# Shaping a nanobody interface against a bacterial cupin protein

The target was a bacterial cupin domain-containing protein, and the binder was a nanobody (VHH) of 114 residues.

Target sequence: MSAGGQAQFHSQSGLPRGWTRSDLSRWYRTPQPELGRRLIIARNPATHGARQTSQEASVTDTTNPPAQGQILRPSELPTISRAKGVVTQPLVHSDRGSTSLTIGISTFQPGAVIPLHTHNVEEAITILEGEAIAIMNGQETTVRPYDTTFVPPGVPHHFRNDSSSEMRFLWTYGGAHVTRTYVETGQTVEHLSREDRRIAGAPDA

Starting nanobody: QVQLVESGGGLVQAGGSLRLSCAASGSLDRILSMGWYRQAPGKQRELVAAINVFDYIEYADSVKGRFTLSRDNAKNTVYLQMNSLKPEDTAVYYCNVNVGDNYWGQGTQVTVSS

The two are predicted to dock like this:
Amino acid sequence: MSAGGQAQFHSQSGLPRGWTRSDLSRWYRTPQPELGRRLIIARNPATHGARQTSQEASVTDTTNPPAQGQILRPSELPTISRAKGVVTQPLVHSDRGSTSLTIGISTFQPGAVIPLHTHNVEEAITILEGEAIAIMNGQETTVRPYDTTFVPPGVPHHFRNDSSSEMRFLWTYGGAHVTRTYVETGQTVEHLSREDRRIAGAPDA
Amino acid sequence: QVQLVESGGGLVQAGGSLRLSCAASGSLDRILSMGWYRQAPGKQRELVAAINVFDYIEYADSVKGRFTLSRDNAKNTVYLQMNSLKPEDTAVYYCNVNVGDNYWGQGTQVTVSS
């Protein structure tokens, strides 16, 4: 059983309109022509930022923003149906210039579940509100606000909300190119692609 | 970039055994999982057994207790021992190696006659 009493933070106390079907895949684009490789992202912030867009490309965004920090506010961003009973809001991703992180927030209604899957990169998920059952390598664990799961690449996992309230978590992937392999079929898809959402039962996919 | 060599399929009577083998070679710097899937006519491909880098093995419920997956890390080879075979195990069995991208073998037929 657990090695000790951990301090637990209780939450306590605790299709988006304006989108076209062809635009859903732009969250995770097919790699652009090869010329982008010489953009050495690590050493030149101005050049790096100038070649990456961080704005919602679905609006009026026509250019890469300057290489500067950004504040991303979920209340101002679209919500995407991720699965049956699950919506998500991407925050940090390659369309905003990220090269090493993909981050967002998902909300699970009571009874919602994501099918068993693996990723090509590391995943960390921190519970923000409510509670969930995390399943990793076949082991179920109840996770509560500020508990954080770490899932190495290739580890089968999924989450479900067995509670009577909404559950919200922050998800982080250690990469800008994220795939999901659904364990039941072995099918690999791009994260949040139309096919990813269809397999998970999103109503508008 | 990744080559898979499958062997061991065939025709067997119900209650019999077969052992499948899949050797992987090529660009194998980061293997996330290796294992076997199967597809019967008119059905979706389904997991049989897969092992990850931490030696956790996921088995389909329908094969637990009858099939055993094992791995030889030095040879990048996985073996599927199939015991107590049933006619419903009849399918094409595909080796799978995931290195971030999926690689699939050409498939080997397993036929279990009653």
């Amino acid at each position: 059983m657990s090695a000790g009493g951990q301090a637990q933070f209780h939450s306590q106390s605790g299709l988006p309109r304006g989108w076209t079907r062809s635009d859903l895949s732009r969250w995770y684009r097919t790699p652009q022509p090869e010329l982008g490789r010489r953009l050495i992202i690590a050493r030149n912030p101005a050049t790096h930022g100038a070649r990456q867009t961080s704005q919602e490309a679905s609006v009026t965004d026509t250019t890469n923003p300057p290489a500067q920090g950004q504040i991303l506010r979920p209340s101002e961003l679209p919500t995407i149906s991720r699965a049956k009973g699950v919506v998500t809001q991407p925050l940090v991703h390659s369309d905003r210039g990220s090269t090493s992180l993909t981050i967002g927030i998902s909300t699970f209604q009571p009874g919602a579940v994501i099918p068993l899957h693996t990723h090509n990169v590391e995943e960390a998920i921190t519970i923000l509100e409510g509670e969930a059952i995390a399943i990793m390598n076949g082991q179920e664990t109840t996770v509560r606000p500020y508990d954080t799961t770490f899932v190495p690449p290739g580890v089968p996992h999924h989450f479900r909300n067995d509670s009577s309230s909404e559950m919200r978590f922050l998800w982080t992937y250690g990469g800008a190119h994220v795939t999901r392999t659904y364990v039941e079929t072995g099918q690999t898809v791009e994260h949040l692609s139309r096919e990813d959402r269809r397999i998970a039962g999103a109503p508008d996919a | 970039q990744v080559q898979l060599v499958e062997s061991g399929g065939g025709l067997v009577q119900a209650g019999g055994s077969l052992r499948l083998s899949c050797a992987a070679s090529g660009s194998l710097d980061r293997i996330l999982s290796m294992g076997w899937y199967r597809q019967a006519p008119g059905k979706q491909r389904e997991l049989v057994a897969a092992i990850n880098v931490f030696d956790y093995i996921e088995y389909a419920d329908s094969v637990k207790g009858r099939f055993t997956l094992s791995r030889d890390n030095a040879k990048n080879t996985v073996y599927l021992q199939m015991n107590s075979l049933k006619p419903e195990d009849t399918a094409v069995y595909y080796c799978n190696v995931n290195v971030g991208d999926n690689y699939w073998g050409q498939g080997t037929q397993v036929t279990v006659s009653s």

The site was a patch of strands and loops, formed by the target segments Leu116 to Asn120, Asn137 and Gly138, Pro152 to Pro156, and Thr179 to Thr188. The nanobody met the first three with its CDR1 and CDR2 loops, and the last with its framework and CDR3. Residue numbers run sequentially along each chain and follow no antibody scheme.

All structures were computer models, and every effect on binding was predicted from them rather than measured. Each variant carried one substitution and was compared with the parent sequence, meaning the best design up to that point.

## 1. Aspartate in place of Glu58

With aspartate at CDR2 position 58, the complex was predicted to be looser than with the parent sequence. Glu58 had rested against target Leu116, whereas the variant could not be placed on the target with confidence. Aspartate keeps the charge but is one methylene shorter, so it may have offered too little nonpolar surface.

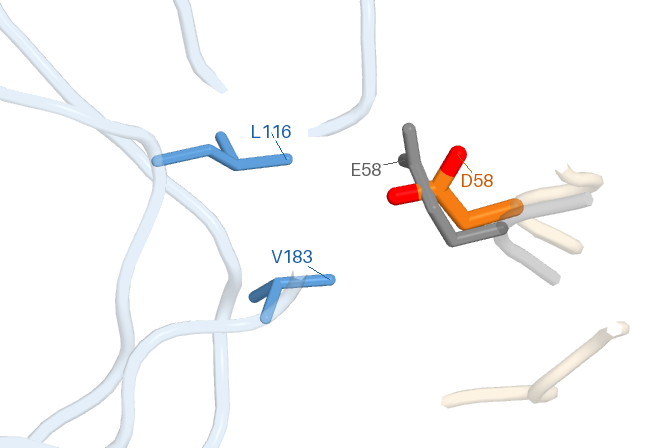
Aspartate in place of Glu58, with the old side chain in gray, the new one in orange, and target Leu116 and Val183 in blue. In every panel, a dashed line is a polar contact in that particular model; a bond that most other predictions lack is treated as absent in the text.

## 2. Alanine in place of Arg30

Predicted binding with alanine at CDR1 position 30 was on par with the parent sequence. Arg30 had formed a hydrogen bond to the backbone of target Asn120, and alanine made no lasting contact. That bond therefore seemed dispensable, but with nothing gained, arginine stayed.

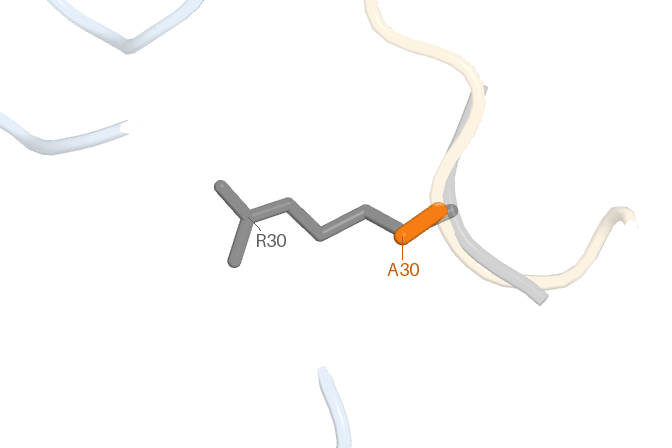
Alanine in place of Arg30, with the old binder laid onto the new pose.

## 3. Leucine in place of Tyr56

The computed effect of leucine at CDR2 position 56 was negative for binding. Tyr56 had lain against target Asn137 and Pro156 and hydrogen-bonded to the backbone of target Gly138. The variant gave no reliable pose, so a poor fit of branched leucine where a flat ring had been remained only a possibility.

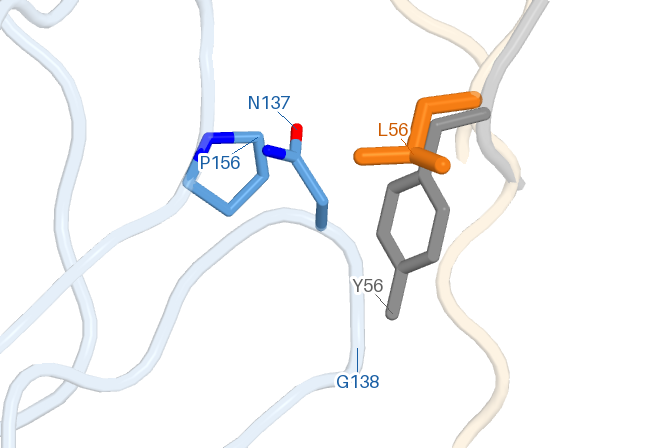
Leucine in place of Tyr56, beside target Asn137, Gly138 and Pro156.

## 4. Serine in place of Asn102

With serine at CDR3 position 102, the modelled interaction gained strength, and this variant became the parent sequence. Asn102 had hydrogen-bonded to target Thr188 and to the backbone of target Gly186. Serine kept only the bond to Thr188, so the contacts alone did not explain the gain. A smaller polar side chain may simply have been easier to accommodate.

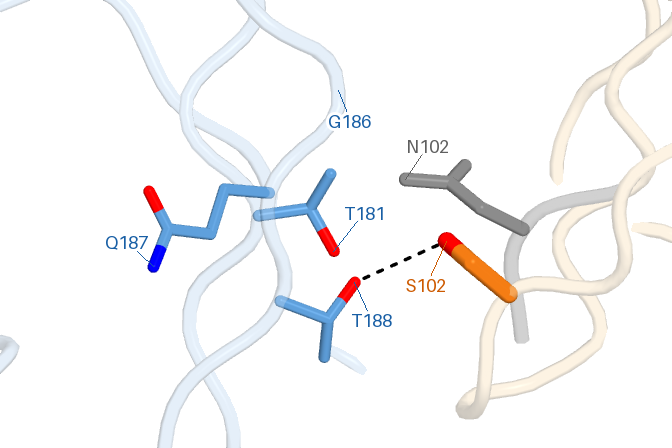
Serine in place of Asn102, near target Thr181, Gly186, Gln187 and Thr188.

## 5. Serine in place of Tyr56

Serine at position 56 was predicted to be a neutral change, and tyrosine was retained. The contacts with target Asn137, Gly138 and Pro156 disappeared, and nothing steady replaced them. This suggested that leucine had fared badly because of something it introduced, more than through loss of the ring, although the two were tested in different parent sequences.

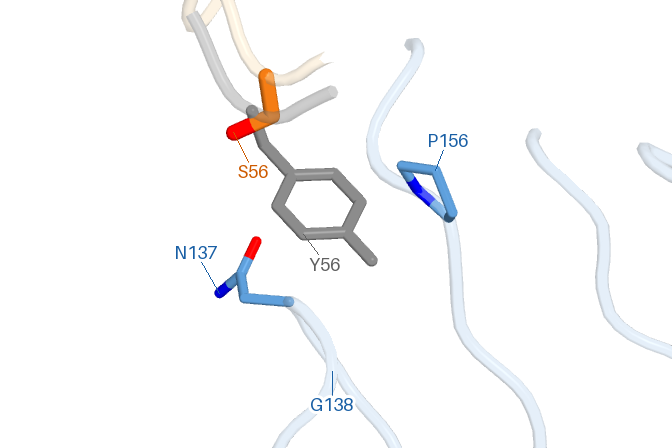
Serine in place of Tyr56, beside target Asn137, Gly138 and Pro156.

## 6. Leucine in place of Arg30

The complex bearing leucine at position 30 was expected to be far looser than that of the parent sequence. Arginine had reached the backbone of target Asn120, while this variant settled into no dependable arrangement. Since alanine had given up the same bond without penalty, the likelier trouble was leucine's hydrophobic bulk.

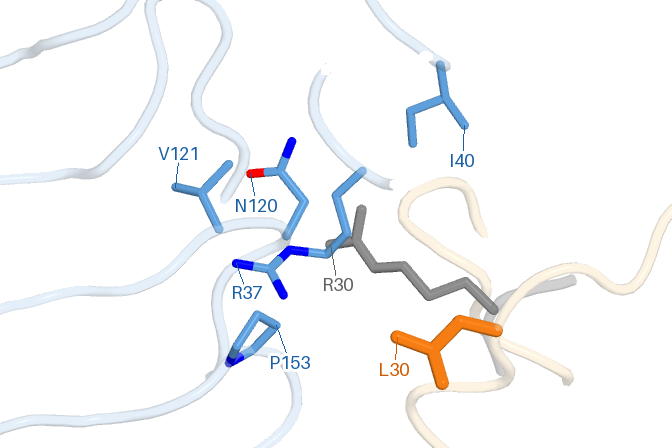
Leucine in place of Arg30, laid onto the earlier pose, with target Arg37, Ile40, Asn120, Val121 and Pro153.

## 7. Tyrosine in place of Leu32

Predicted binding with tyrosine at CDR1 position 32 was far worse than that of the parent sequence. Leu32 had nestled against target Asn120 and Pro153, and after the substitution the binding mode became uncertain. A long, rigid ring with a polar tip was perhaps too much for a space that suited leucine.

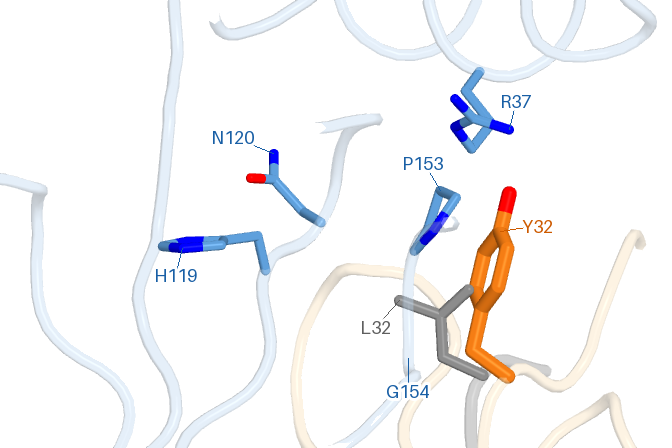
Tyrosine in place of Leu32, laid onto the earlier pose, with target Arg37, His119, Asn120, Pro153 and Gly154.

## 8. Tyrosine in place of Arg30

Against the parent sequence, tyrosine at position 30 was computed to be unfavorable for binding. The bond to the backbone of target Asn120 was lost, the nanobody shifted, and the ring only grazed target Ala7, outside the site. As with leucine, a large, mostly nonpolar side chain here appeared to disturb docking.

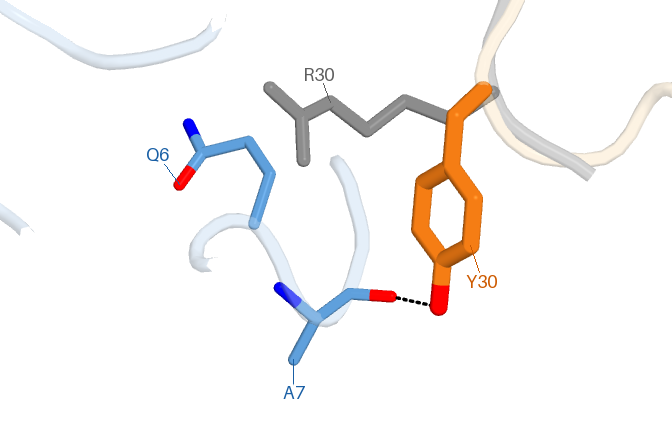
Tyrosine in place of Arg30, with the old binder laid onto the new pose, near target Gln6 and Ala7.

## 9. Leucine in place of Ser102

With leucine at position 102, the modelled interaction lost a great deal of strength against the parent sequence. Serine had hydrogen-bonded to target Thr188, which a leucine side chain cannot do, and no trustworthy pose emerged. Together with the asparagine result, this pointed to a preference for something small and polar.

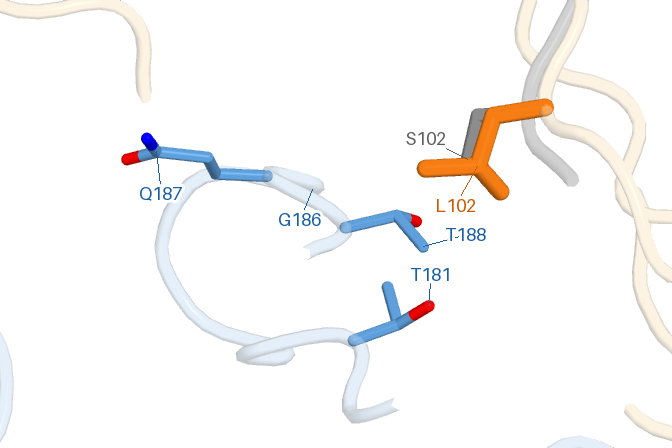
Leucine in place of Ser102, laid onto the earlier pose, with target Thr181, Gly186, Gln187 and Thr188.

## 10. Phenylalanine in place of Asn52

Phenylalanine at CDR2 position 52 was predicted to give a far better binder, which became the parent sequence. Asn52 had hydrogen-bonded to target Asn137. The ring instead packed against target Thr118, Pro156 and Val183, bridging separate segments of the site. The threonine methyl, the proline ring and the valine side chain all offer nonpolar surface, and burying it plausibly outweighed the lost bond.

Other binder residues gained contacts too: Leu32 reached target Gly154, and Val53 met target Gly154 and Val155.

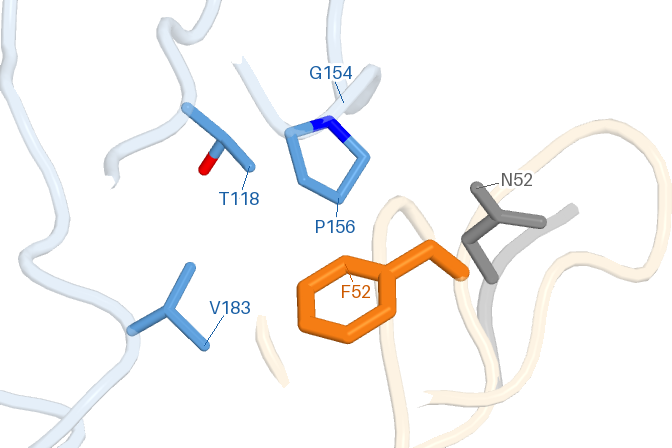
Phenylalanine in place of Asn52, with the old binder laid onto the new pose, among target Thr118, Gly154, Pro156 and Val183.

## 11. Leucine in place of Phe52

The complex with leucine at position 52 was predicted to be far looser than with the new parent sequence. Leucine still touched target Pro156 but no longer reached Thr118 or Val183. Hydrophobicity alone thus seemed insufficient, and the breadth of the ring was probably needed to span the patch.

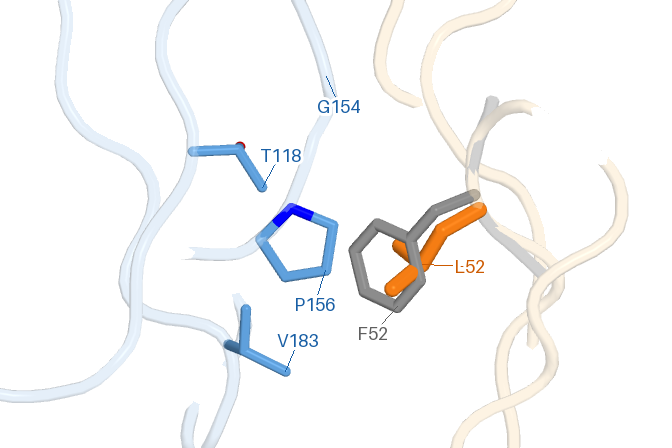
Leucine in place of Phe52, among target Thr118, Gly154, Pro156 and Val183.

## 12. Isoleucine in place of Glu58

Predicted binding with isoleucine at position 58 was better than that of the parent sequence, and the substitution was carried forward. By this stage Glu58 only brushed target Leu116 and Val183. Isoleucine settled against target Pro156, and binder Tyr56 gained a hydrogen bond to the backbone of target Asn137. These nonpolar surroundings probably suited a hydrocarbon better than a carboxylate, a reading consistent with the earlier aspartate result.

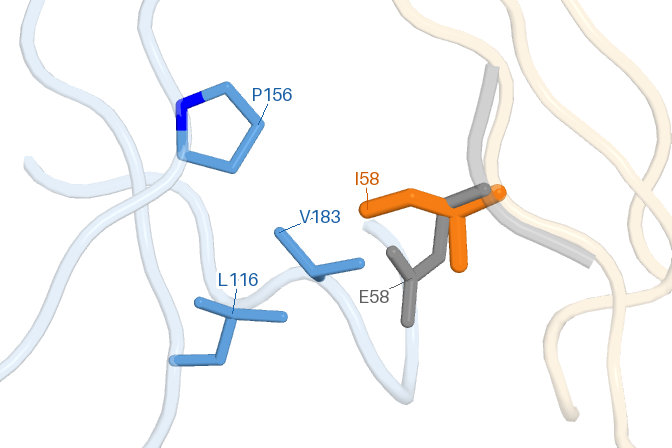
Isoleucine in place of Glu58, near target Leu116, Pro156 and Val183.

## 13. Isoleucine in place of Val99

The computed effect of isoleucine at CDR3 position 99 was flat for binding, so valine stayed. Neither side chain held a steady contact with the target. Binder Ser102 picked up hydrogen bonds to target Thr188 and the backbone of target Gly186, but these brought no clear advantage, and they seemed to come and go between models.

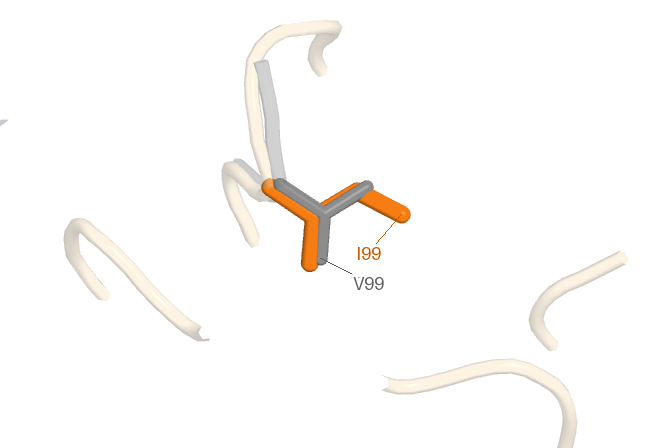
Isoleucine in place of Val99, with no target residue close enough to be drawn.

## 14. Isoleucine in place of Leu32

With isoleucine at position 32, the modelled interaction lost strength against the parent sequence. Contacts with target Asn120 and Gly154 survived, but the one with Pro153 was lost and the pose moved. Isoleucine has the same atoms as leucine but branches nearer the backbone, so shape was the likely cause.

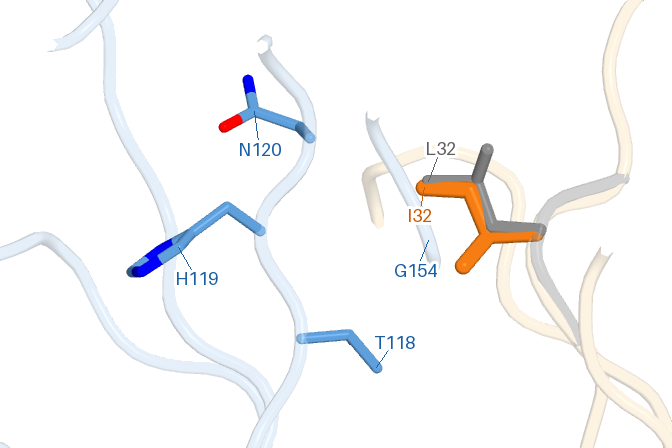
Isoleucine in place of Leu32, with the old binder laid onto the new pose, near target Thr118, His119, Asn120 and Gly154.

## 15. Proline in place of Leu32

Proline at position 32 was predicted to give a worse binder than the parent sequence. It maintained none of leucine's contacts with target Asn120, Pro153 and Gly154. Its side chain curls back onto the backbone, which probably shortened its reach and may also have constrained CDR1.

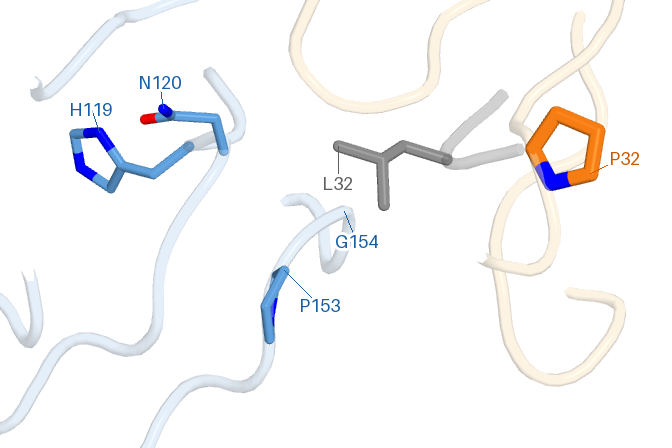
Proline in place of Leu32, near target His119, Asn120, Pro153 and Gly154.

## 16. Phenylalanine in place of Tyr56

The complex with phenylalanine at position 56 was expected to be about as tight as that of the parent sequence, and tyrosine was kept. The ring still lay against target Asn137 and Pro156, but the hydrogen bond to the Asn137 backbone was gone. Elsewhere, binder Gln44 gained contact with target Thr185. As with serine, the result suggested that tyrosine's hydrogen bond contributed little.

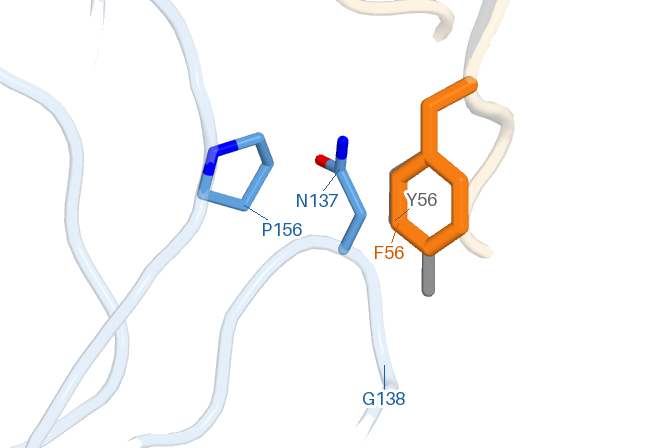
Phenylalanine in place of Tyr56, beside target Asn137, Gly138 and Pro156.

## The resulting design

The best design carried serine in place of Asn102, phenylalanine in place of Asn52 and isoleucine in place of Glu58. It was predicted to bind far better than the starting nanobody, and its interface was modelled with confidence.

Final nanobody: QVQLVESGGGLVQAGGSLRLSCAASGSLDRILSMGWYRQAPGKQRELVAAIFVFDYIIYADSVKGRFTLSRDNAKNTVYLQMNSLKPEDTAVYYCNVNVGDSYWGQGTQVTVSS

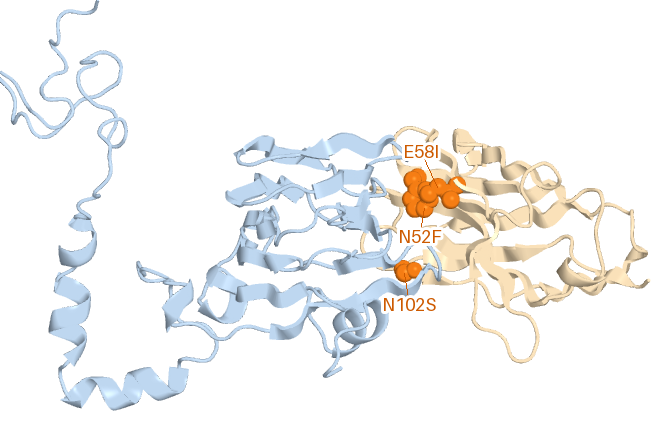
The final complex, with the target in pale blue, the binder in pale orange, and the side chains that differ from the start as orange spheres.

## What this target wants from a binder

Above all, the predictions favored nonpolar packing around target Pro156. At binder position 52 they preferred phenylalanine, broad enough to reach target Thr118 and Val183 as well, and at position 58 isoleucine over an acidic residue. Leucine was the best residue tried at position 32, against target Asn120, Pro153 and Gly154. Position 102 did best with small, polar serine, although it held no steady contact in the final model. Position 56 was more permissive, accepting tyrosine, phenylalanine or serine.

Several other binder residues shared the final interface but were never varied, so their preferences remained unknown. Val53 and Phe54 covered the target loop from Pro152 to Val155, framework Tyr37, Leu47 and Trp104 met target Val183 to Gly186, and Asn98 hydrogen-bonded to target Thr181.

The predictions argued against leucine or tyrosine at binder position 30, where arginine or alanine served, and against tyrosine, isoleucine or proline at position 32. They also disfavored aspartate at 58 and leucine at 52, 56 or 102. Nonpolar side chains appeared to help only where their size and shape matched a nonpolar surface on the target.